# Minibinder design against a bacterial YdhG-like domain-containing protein

The binder covers a tyrosine-rich set of strands on a bacterial YdhG-like domain-containing protein, along with neighbouring loops that present both nonpolar and charged side chains. It is a helical minibinder of 86 residues.

Target sequence: MATAKKAPVTSPTGASVEDFLAAVPDARRQADARTLCALMTEVTGEQPVMWGPSIVGFGSYHYRYASGHEGDAPRAAFSPRKPHLVVYLVGDFETRHATAVAKLGPHTAGKGCLYLKRLDGIDIGVLRELIERTYRVAKGIDKANSD

Starting binder sequence: SEEEEIKEILESDLVEKFLEYLKKKAKEMENPFIEKALDYFIKQLKKGKKIDEKDLIEAMANVLGMSKKSFKKMFLEELREFLKKQ

Structure prediction before any mutation:
């Protein structure tokens, strides 16, 4: 039986970002996802890359456990999900950027994740700033991995 | 110190239950990068291996994109929340 191999959600793939975005069934979420993709491309200077089946990532950083186990993660990323857009922000952004997050507009948050139902009502300037900061933090993490 | 407190929980009978709690939270937050890191450590425990606190701190700080200092503080805050729910 020929089944498509599912890439690990934490690894880059060769899949088309455009094909993925075009397949987002909700038109408003698709439009917001395309806007977010363009914003992250501009802010990071990176081309979007699929990470697993549903994460659009920008740049990468390498990590290594002391045990020798290694992996990669995107420096910035998002995923259009059924109830919301998930924006992956590295760093302790809720604490380090609390003033900016308070001005962002409608959202919820978890550890390393920002959840947006729509970009309508979001302060794009604040969102841009958060993406830029997380990208710089992730770059610094590559260097700190040599601790 | 925070690192000594983390070592204490990693040597405790509660460690696997706590890491499973964190993994469930990571899954609910739709963060597969955190899930993958926690799975590695849970797998080590299921093999009867001890988790080195330095290894966990480095791995999780990297995956969360935060300093080791910030991670240690957050980890202990999560532990306190976990213990209140027991």
């Amino acid at each position: 039986m020929a089944t498509a191999k599912k890439a690990p959600v934490t690894s880059p793939t060769g899949a088309s970002v455009e094909d993925f975005l075009a397949a987002v069934p909700d038109a408003r979420r698709q439009a917001d996802a395309r806007t977010l993709c363009a914003l992250m491309t501009e802010v990071t200077g990176e081309q979007p890359v699929m990470w697993g089946p549903s994460i659009v990532g920008f740049g990468s950083y390498h990590y290594r456990y002391a045990s020798g186990h290694e992996g990669d993660a995107p420096r910035a990323a998002f995923s259009p999900r059924k109830p919301h857009l998930v924006v992956y922000l590295v760093g302790d952004f809720e604490t380090r950027h609390a003033t900016a997050v308070a001005k962002l507009g409608p959202h919820t948050a978890g550890k390393g994740c920002l959840y947006l139902k729509r970009l309508d009502g979001i302060d794009i300037g604040v969102l841009r700033e958060l993406i830029e900061r997380t990208y710089r933090v992730a770059k610094g993490i590559d260097k700190a991995n040599s601790d | 110190s925070e690192e000594e407190e983390i070592k204490e929980i990693l040597e405790s009978d509660l460690v696997e239950k706590f890491l499973e709690y964190l993994k469930k939270k990571a899954k609910e937050m739709e963060n597969p990068f955190i899930e993958k890191a926690l799975d590695y450590f849970i797998k080590q425990l299921k093999k009867g291996k001890k988790i080195d606190e330095k290894d966990l701190i480095e791995a999780m700080a990297n995956v969360l994109g935060m300093s080791k200092k910030s991670f240690k503080k957050m980890f202990l805050e999560e532990l306190r929340e976990f213990l209140k729910k027991q």

Every structure and outcome here reflects how a prediction model sees the interface, and none comes from an experiment. Each trial mutates the working design, the best binder so far, and is compared with it. Target residues are marked as such, and all others belong to the binder.

Trial 1. P32W/A37Y enlarges two helix 3 residues: P32, which rests on target V9, I55 and Y88, and A37, which grazes target Y65. The variant is less likely to bind, by the model, and has no reliable placement. Either ring may be too bulky, but their effects cannot be separated.

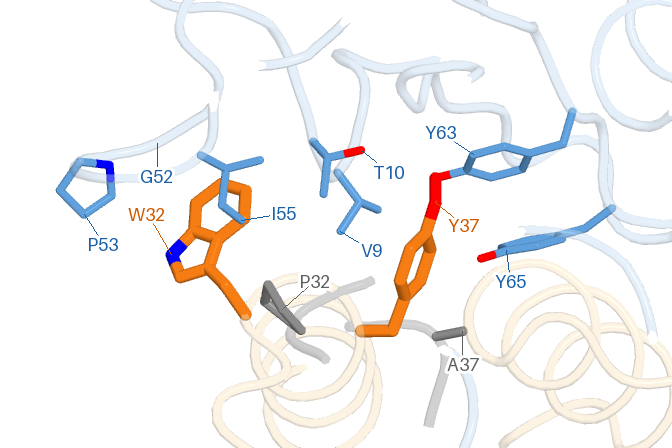
P32W/A37Y near target V9, I55 and Y65, with old side chains in gray, new ones in orange and target residues in blue. Only one of the repeated predictions is pictured each time, with dashes for its possible hydrogen bonds; the discussion ignores those that don't recur across predictions.

Trial 2. N62I replaces a helix 4 asparagine that touches target Y63, hydrogen-bonds to target N145 and bonds through its backbone to target Y61. The mutation is expected to enhance affinity and is kept. Isoleucine lies against target Y63 and I141, suggesting that nonpolar contact here outweighs the lost hydrogen bonds, including one from K36 to target T10.

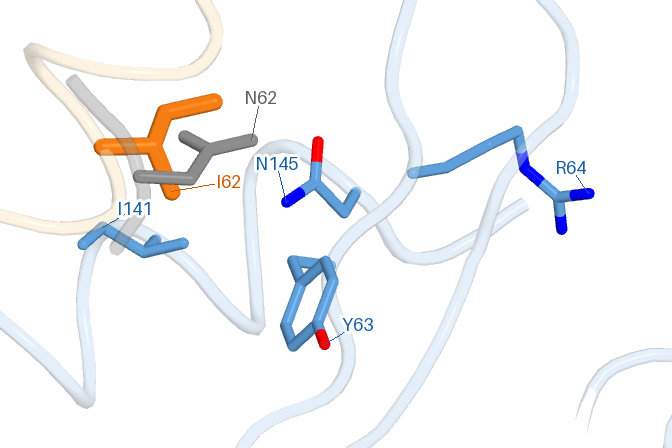
N62I beside target Y63, I141 and N145.

Trial 3. Y40F removes the hydroxyl from a helix 3 tyrosine that leans on target Y65 and H69 and hydrogen-bonds to target S67. By the score, the result is inferior. Phenylalanine touches all three residues but cannot form the bond, which probably accounts for the decline.

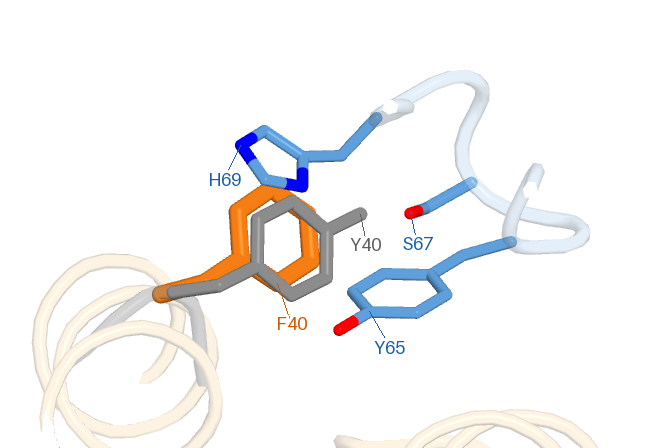
Y40F with target Y65, S67 and H69.

Trial 4. E58K/I62L alters helix 4, where E58 has no stable target contact and I62 meets target Y63 and I141. The pair is superior by the score and enters the working design. K58 also lacks a steady partner, while L62 contacts target I141. Leucine's shape or the charge reversal could be responsible, and the contacts do not say which.

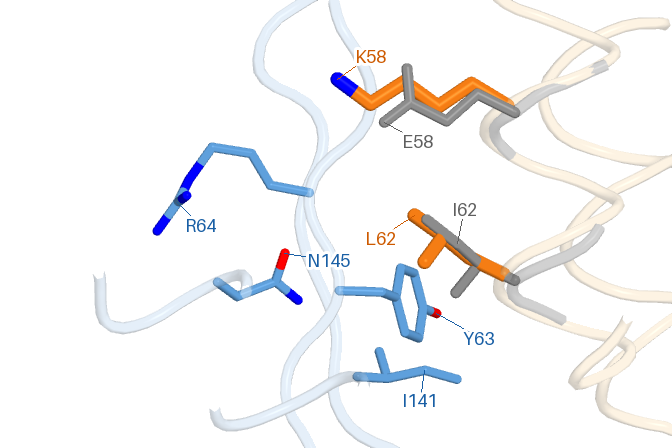
E58K/I62L near target Y63, R64 and I141.

Trial 5. M29S/M66H replaces two methionines. M29, in helix 2, covers target G110 and K111 and bonds through its backbone to target Y115, while loop residue M66 lies on target G91 and D92. The model finds this variant far less likely to bind. S29 retains only the backbone bond, H66 keeps the same neighbours, and L64 stops resting against target G91. Reduced nonpolar contact is a plausible cause, though neither mutation is tested alone.

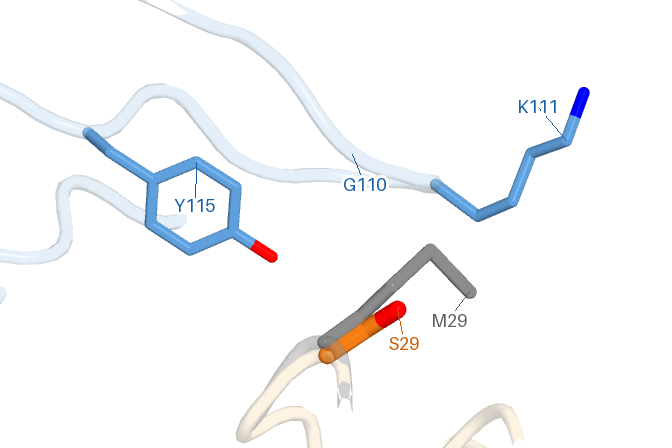
M29S beside target G110, K111 and Y115.

Trial 6. P32N puts a polar amide in place of the helix 3 proline, which in the working design touches target T10, I55 and Y88. This is expected to reduce affinity sharply, and the model cannot settle on a bound arrangement. Proline probably both fits this largely nonpolar patch and steadies the start of its helix.

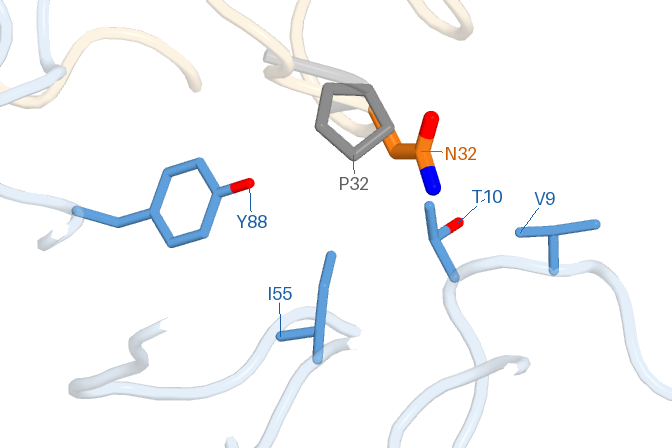
P32N laid onto the earlier design's pose, near target T10, I55 and Y88.

Trial 7. N31D/P32R changes the same proline and the preceding loop residue, N31, which contacts target C113 and hydrogen-bonds to the backbone of target K111. The variant is far inferior by the score, with an uncertain position on the target. Aspartate lacks asparagine's side-chain hydrogen-bond donor, and arginine brings bulk and charge toward target I55, so either could be disruptive.

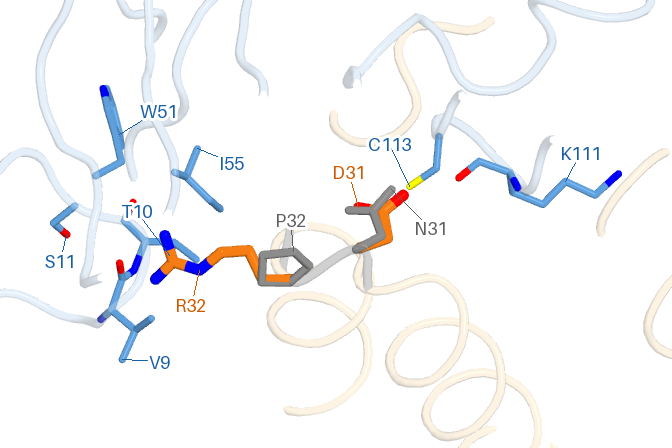
N31D/P32R overlaid on the earlier design's pose, with target I55, K111 and C113.

Trial 8. A37P swaps the helix 3 alanine that only just reaches target Y65. By the model, binding becomes much less likely. Proline does contact target Y65, but L64 loses its close fit with target G91. Unlike position 32, this site lies well within the helix, where proline probably disturbs backbone hydrogen bonding.

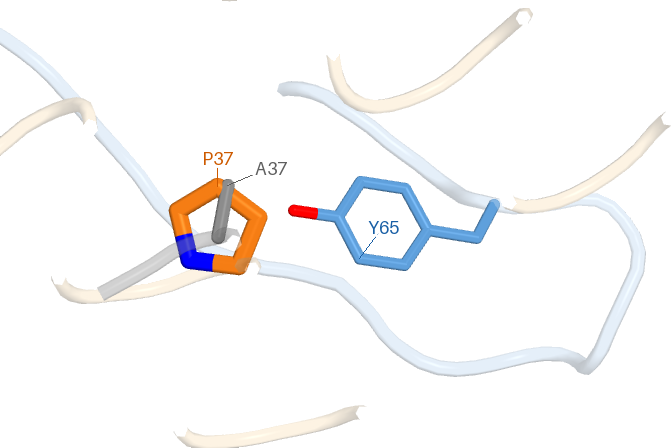
A37P next to target Y65.

Trial 9. S70K lengthens a helix 5 residue that brushes target D92. A large reduction in affinity is expected. Lysine forms a salt bridge with target D92, yet neither L64 nor M66 still rests against target G91. The new ion pair may come at the cost of the fit along this target loop.

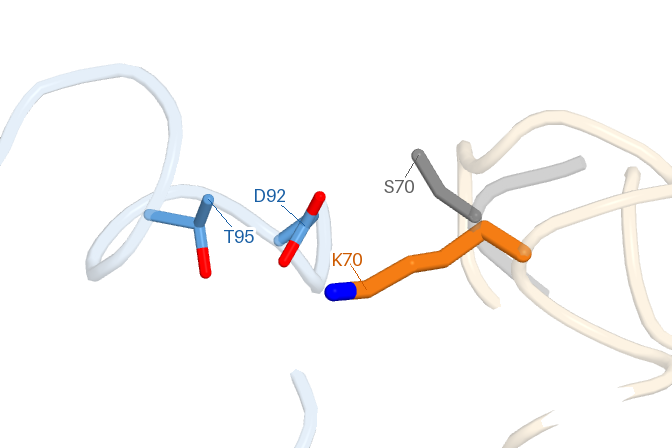
S70K with target D92 and T95.

Trial 10. F41Y adds a hydroxyl to a helix 3 ring that sits against target Y65. The result is comparable by the score, and the working design retains F41. Tyrosine makes only marginal contact with target Y65, which suggests that this particular interaction contributes little.

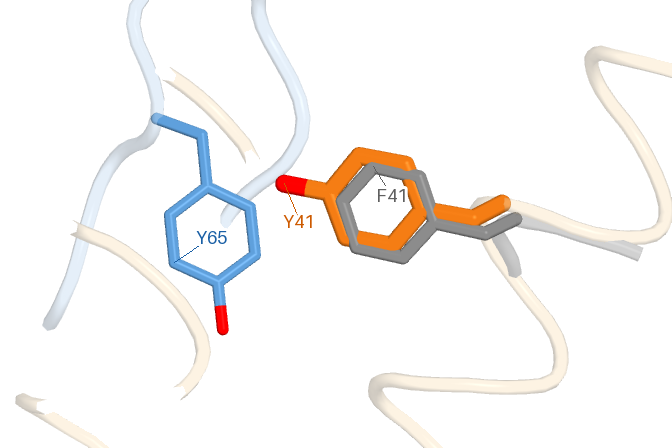
F41Y beside target Y65.

Trial 11. M29E places an acid at the helix 2 site where methionine covers target G110 and K111. The model rates the variant more likely to bind, and it becomes the working design. Glutamate keeps the contact with target G110 and the backbone bond to target Y115, and adds a hydrogen bond to the backbone of target K111. That bond may explain the gain, even though K25 now lies near the like charge of target K111.

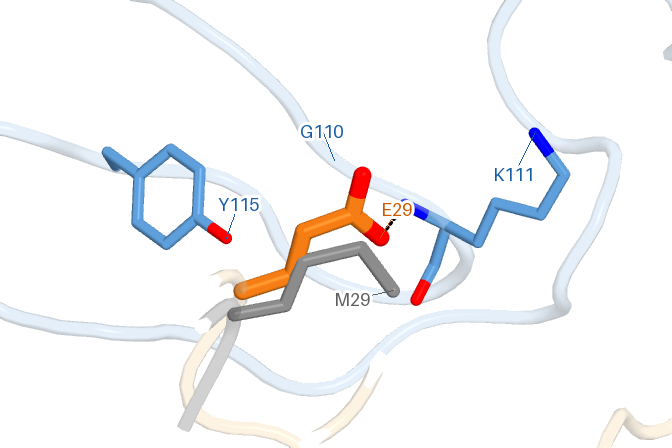
M29E near target G110, K111 and Y115.

Trial 12. A59D introduces a carboxylate in helix 4, where alanine touches target Y65. Enhanced affinity is expected, and the mutation is carried forward. Aspartate preserves that contact and hydrogen-bonds to the backbone of target A66, a likely source of the benefit. Elsewhere, N31 gains contact with target Y88 and V63 with target Y65, while F41 parts from target Y65 and L62 from target Y61.

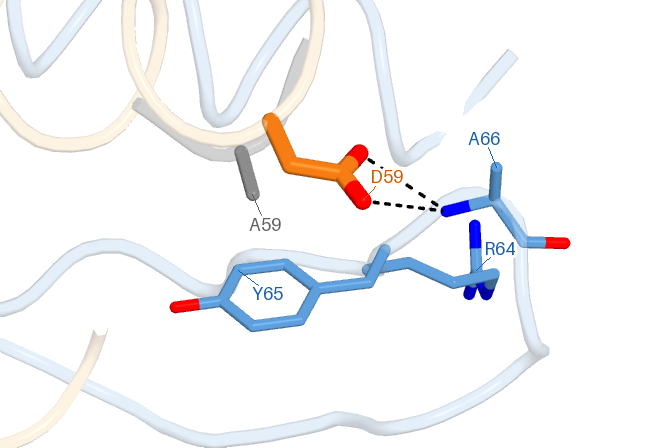
A59D with target R64, Y65 and A66.

Trial 13. Y40F/D59L makes two side chains nonpolar: Y40, bonded to target S67, and D59, bonded to the backbone of target A66. The score marks the pair as inferior. F40 touches only target H69, and L59 lies against target Y63 and Y65. The missing hydrogen bonds probably matter, but since Y40F alone is unfavourable in trial 3, leucine's share is unclear.

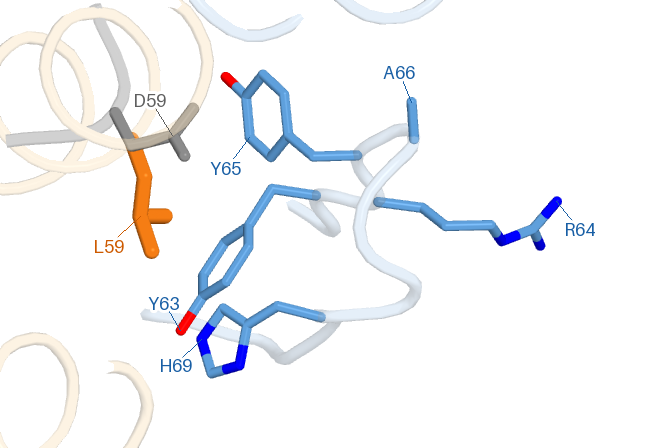
D59L near target Y63, Y65 and A66.

Trial 14. Y40K substitutes a flexible, charged chain for the ring that meets target Y65 and H69 and bonds to target S67. This design is far less likely to bind, by the model. Lysine still reaches target Y65 and H69, but the hydrogen bond disappears and contacts shift around N31, P32 and F33. It apparently replaces neither the ring's flat surface nor its hydroxyl.

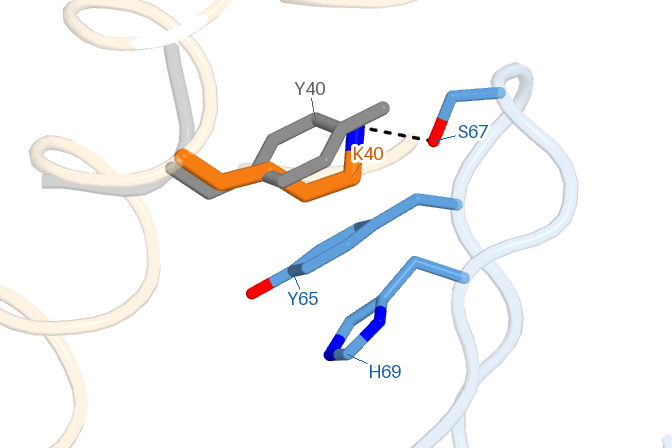
Y40K beside target Y65, S67 and H69.

Trial 15. E29M/Y40S reverts the glutamate bonded to the backbone of target K111 and shortens the tyrosine that engages target Y65, S67 and H69. Together they are expected to reduce affinity greatly. M29 again covers target G110 and K111 without glutamate's bond, and S40 reaches only target Y65, although Q44 now touches target S67. Earlier trials at these positions suggest that both mutations contribute.

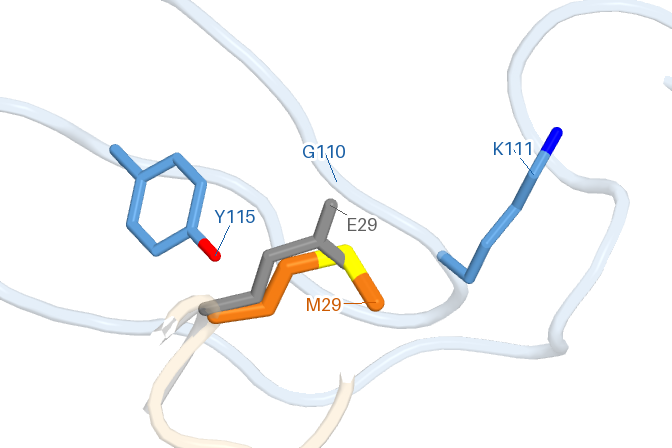
E29M with target G110, K111 and Y115.

Trial 16. I34H/A37R changes helix 3, where I34 rests on target K111 and A37 lightly touches target Y65. The variant is inferior by the score. R37 hydrogen-bonds to target Y61, but H34 has no lasting target contact, and the fit loosens at N31, L62 and L64 despite new contacts at E30, F41 and D59. Losing isoleucine or accommodating arginine could each explain the result.

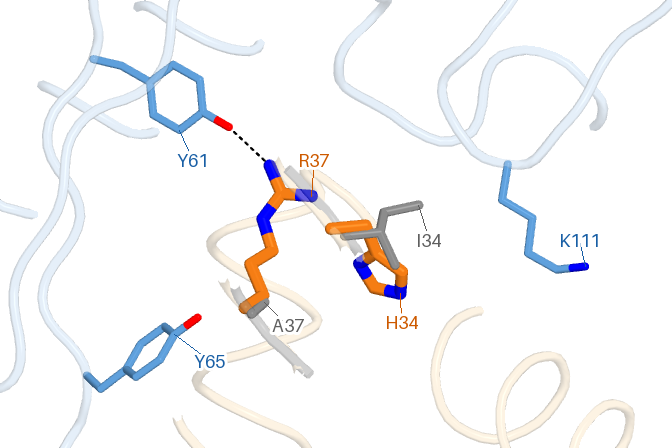
I34H/A37R near target Y61, Y65 and K111.

The best design overall comes from trial 12 and carries M29E/E58K/A59D/N62L relative to the start. By the model, it is far more likely to bind than the starting binder, and its interface is predicted with confidence.

Final binder sequence: SEEEEIKEILESDLVEKFLEYLKKKAKEEENPFIEKALDYFIKQLKKGKKIDEKDLIKDMALVLGMSKKSFKKMFLEELREFLKKQ

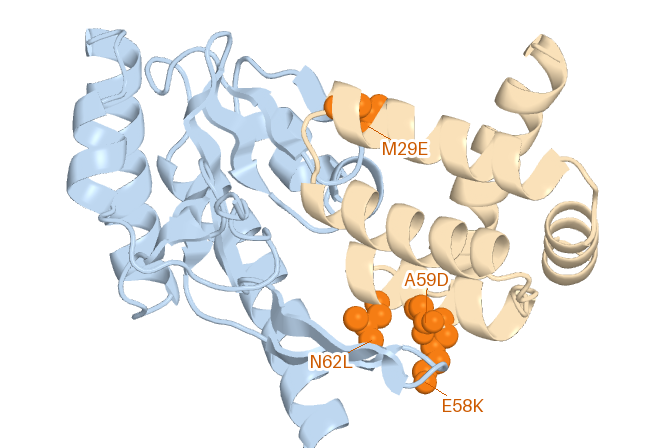
The whole final complex, with the target in pale blue, the binder in pale orange and side chains that differ from the start as orange spheres.

Against this target, the predictions favor a compact proline at 32 and an aromatic neighbour, F33, on target V9, I55 and Y88. They favor tyrosine at 40, with its ring against target Y65 and H69 and its hydroxyl bonded to target S67. Acids at 29 and 59 reach the backbone of target K111 and A66, respectively, and a branched nonpolar residue at 62 suits target Y63 and I141. The modelled interface also includes E30 salt-bridged to target R81, N31 and I34 at target K111, and L64 and M66 at target G91, although these, like F33, are never varied alone.

The predictions argue against replacing P32 or Y40, placing proline in the middle of helix 3, or putting lysine at 70. A new salt bridge or hydrogen bond is best judged alongside the contacts lost around it, especially those at target G91.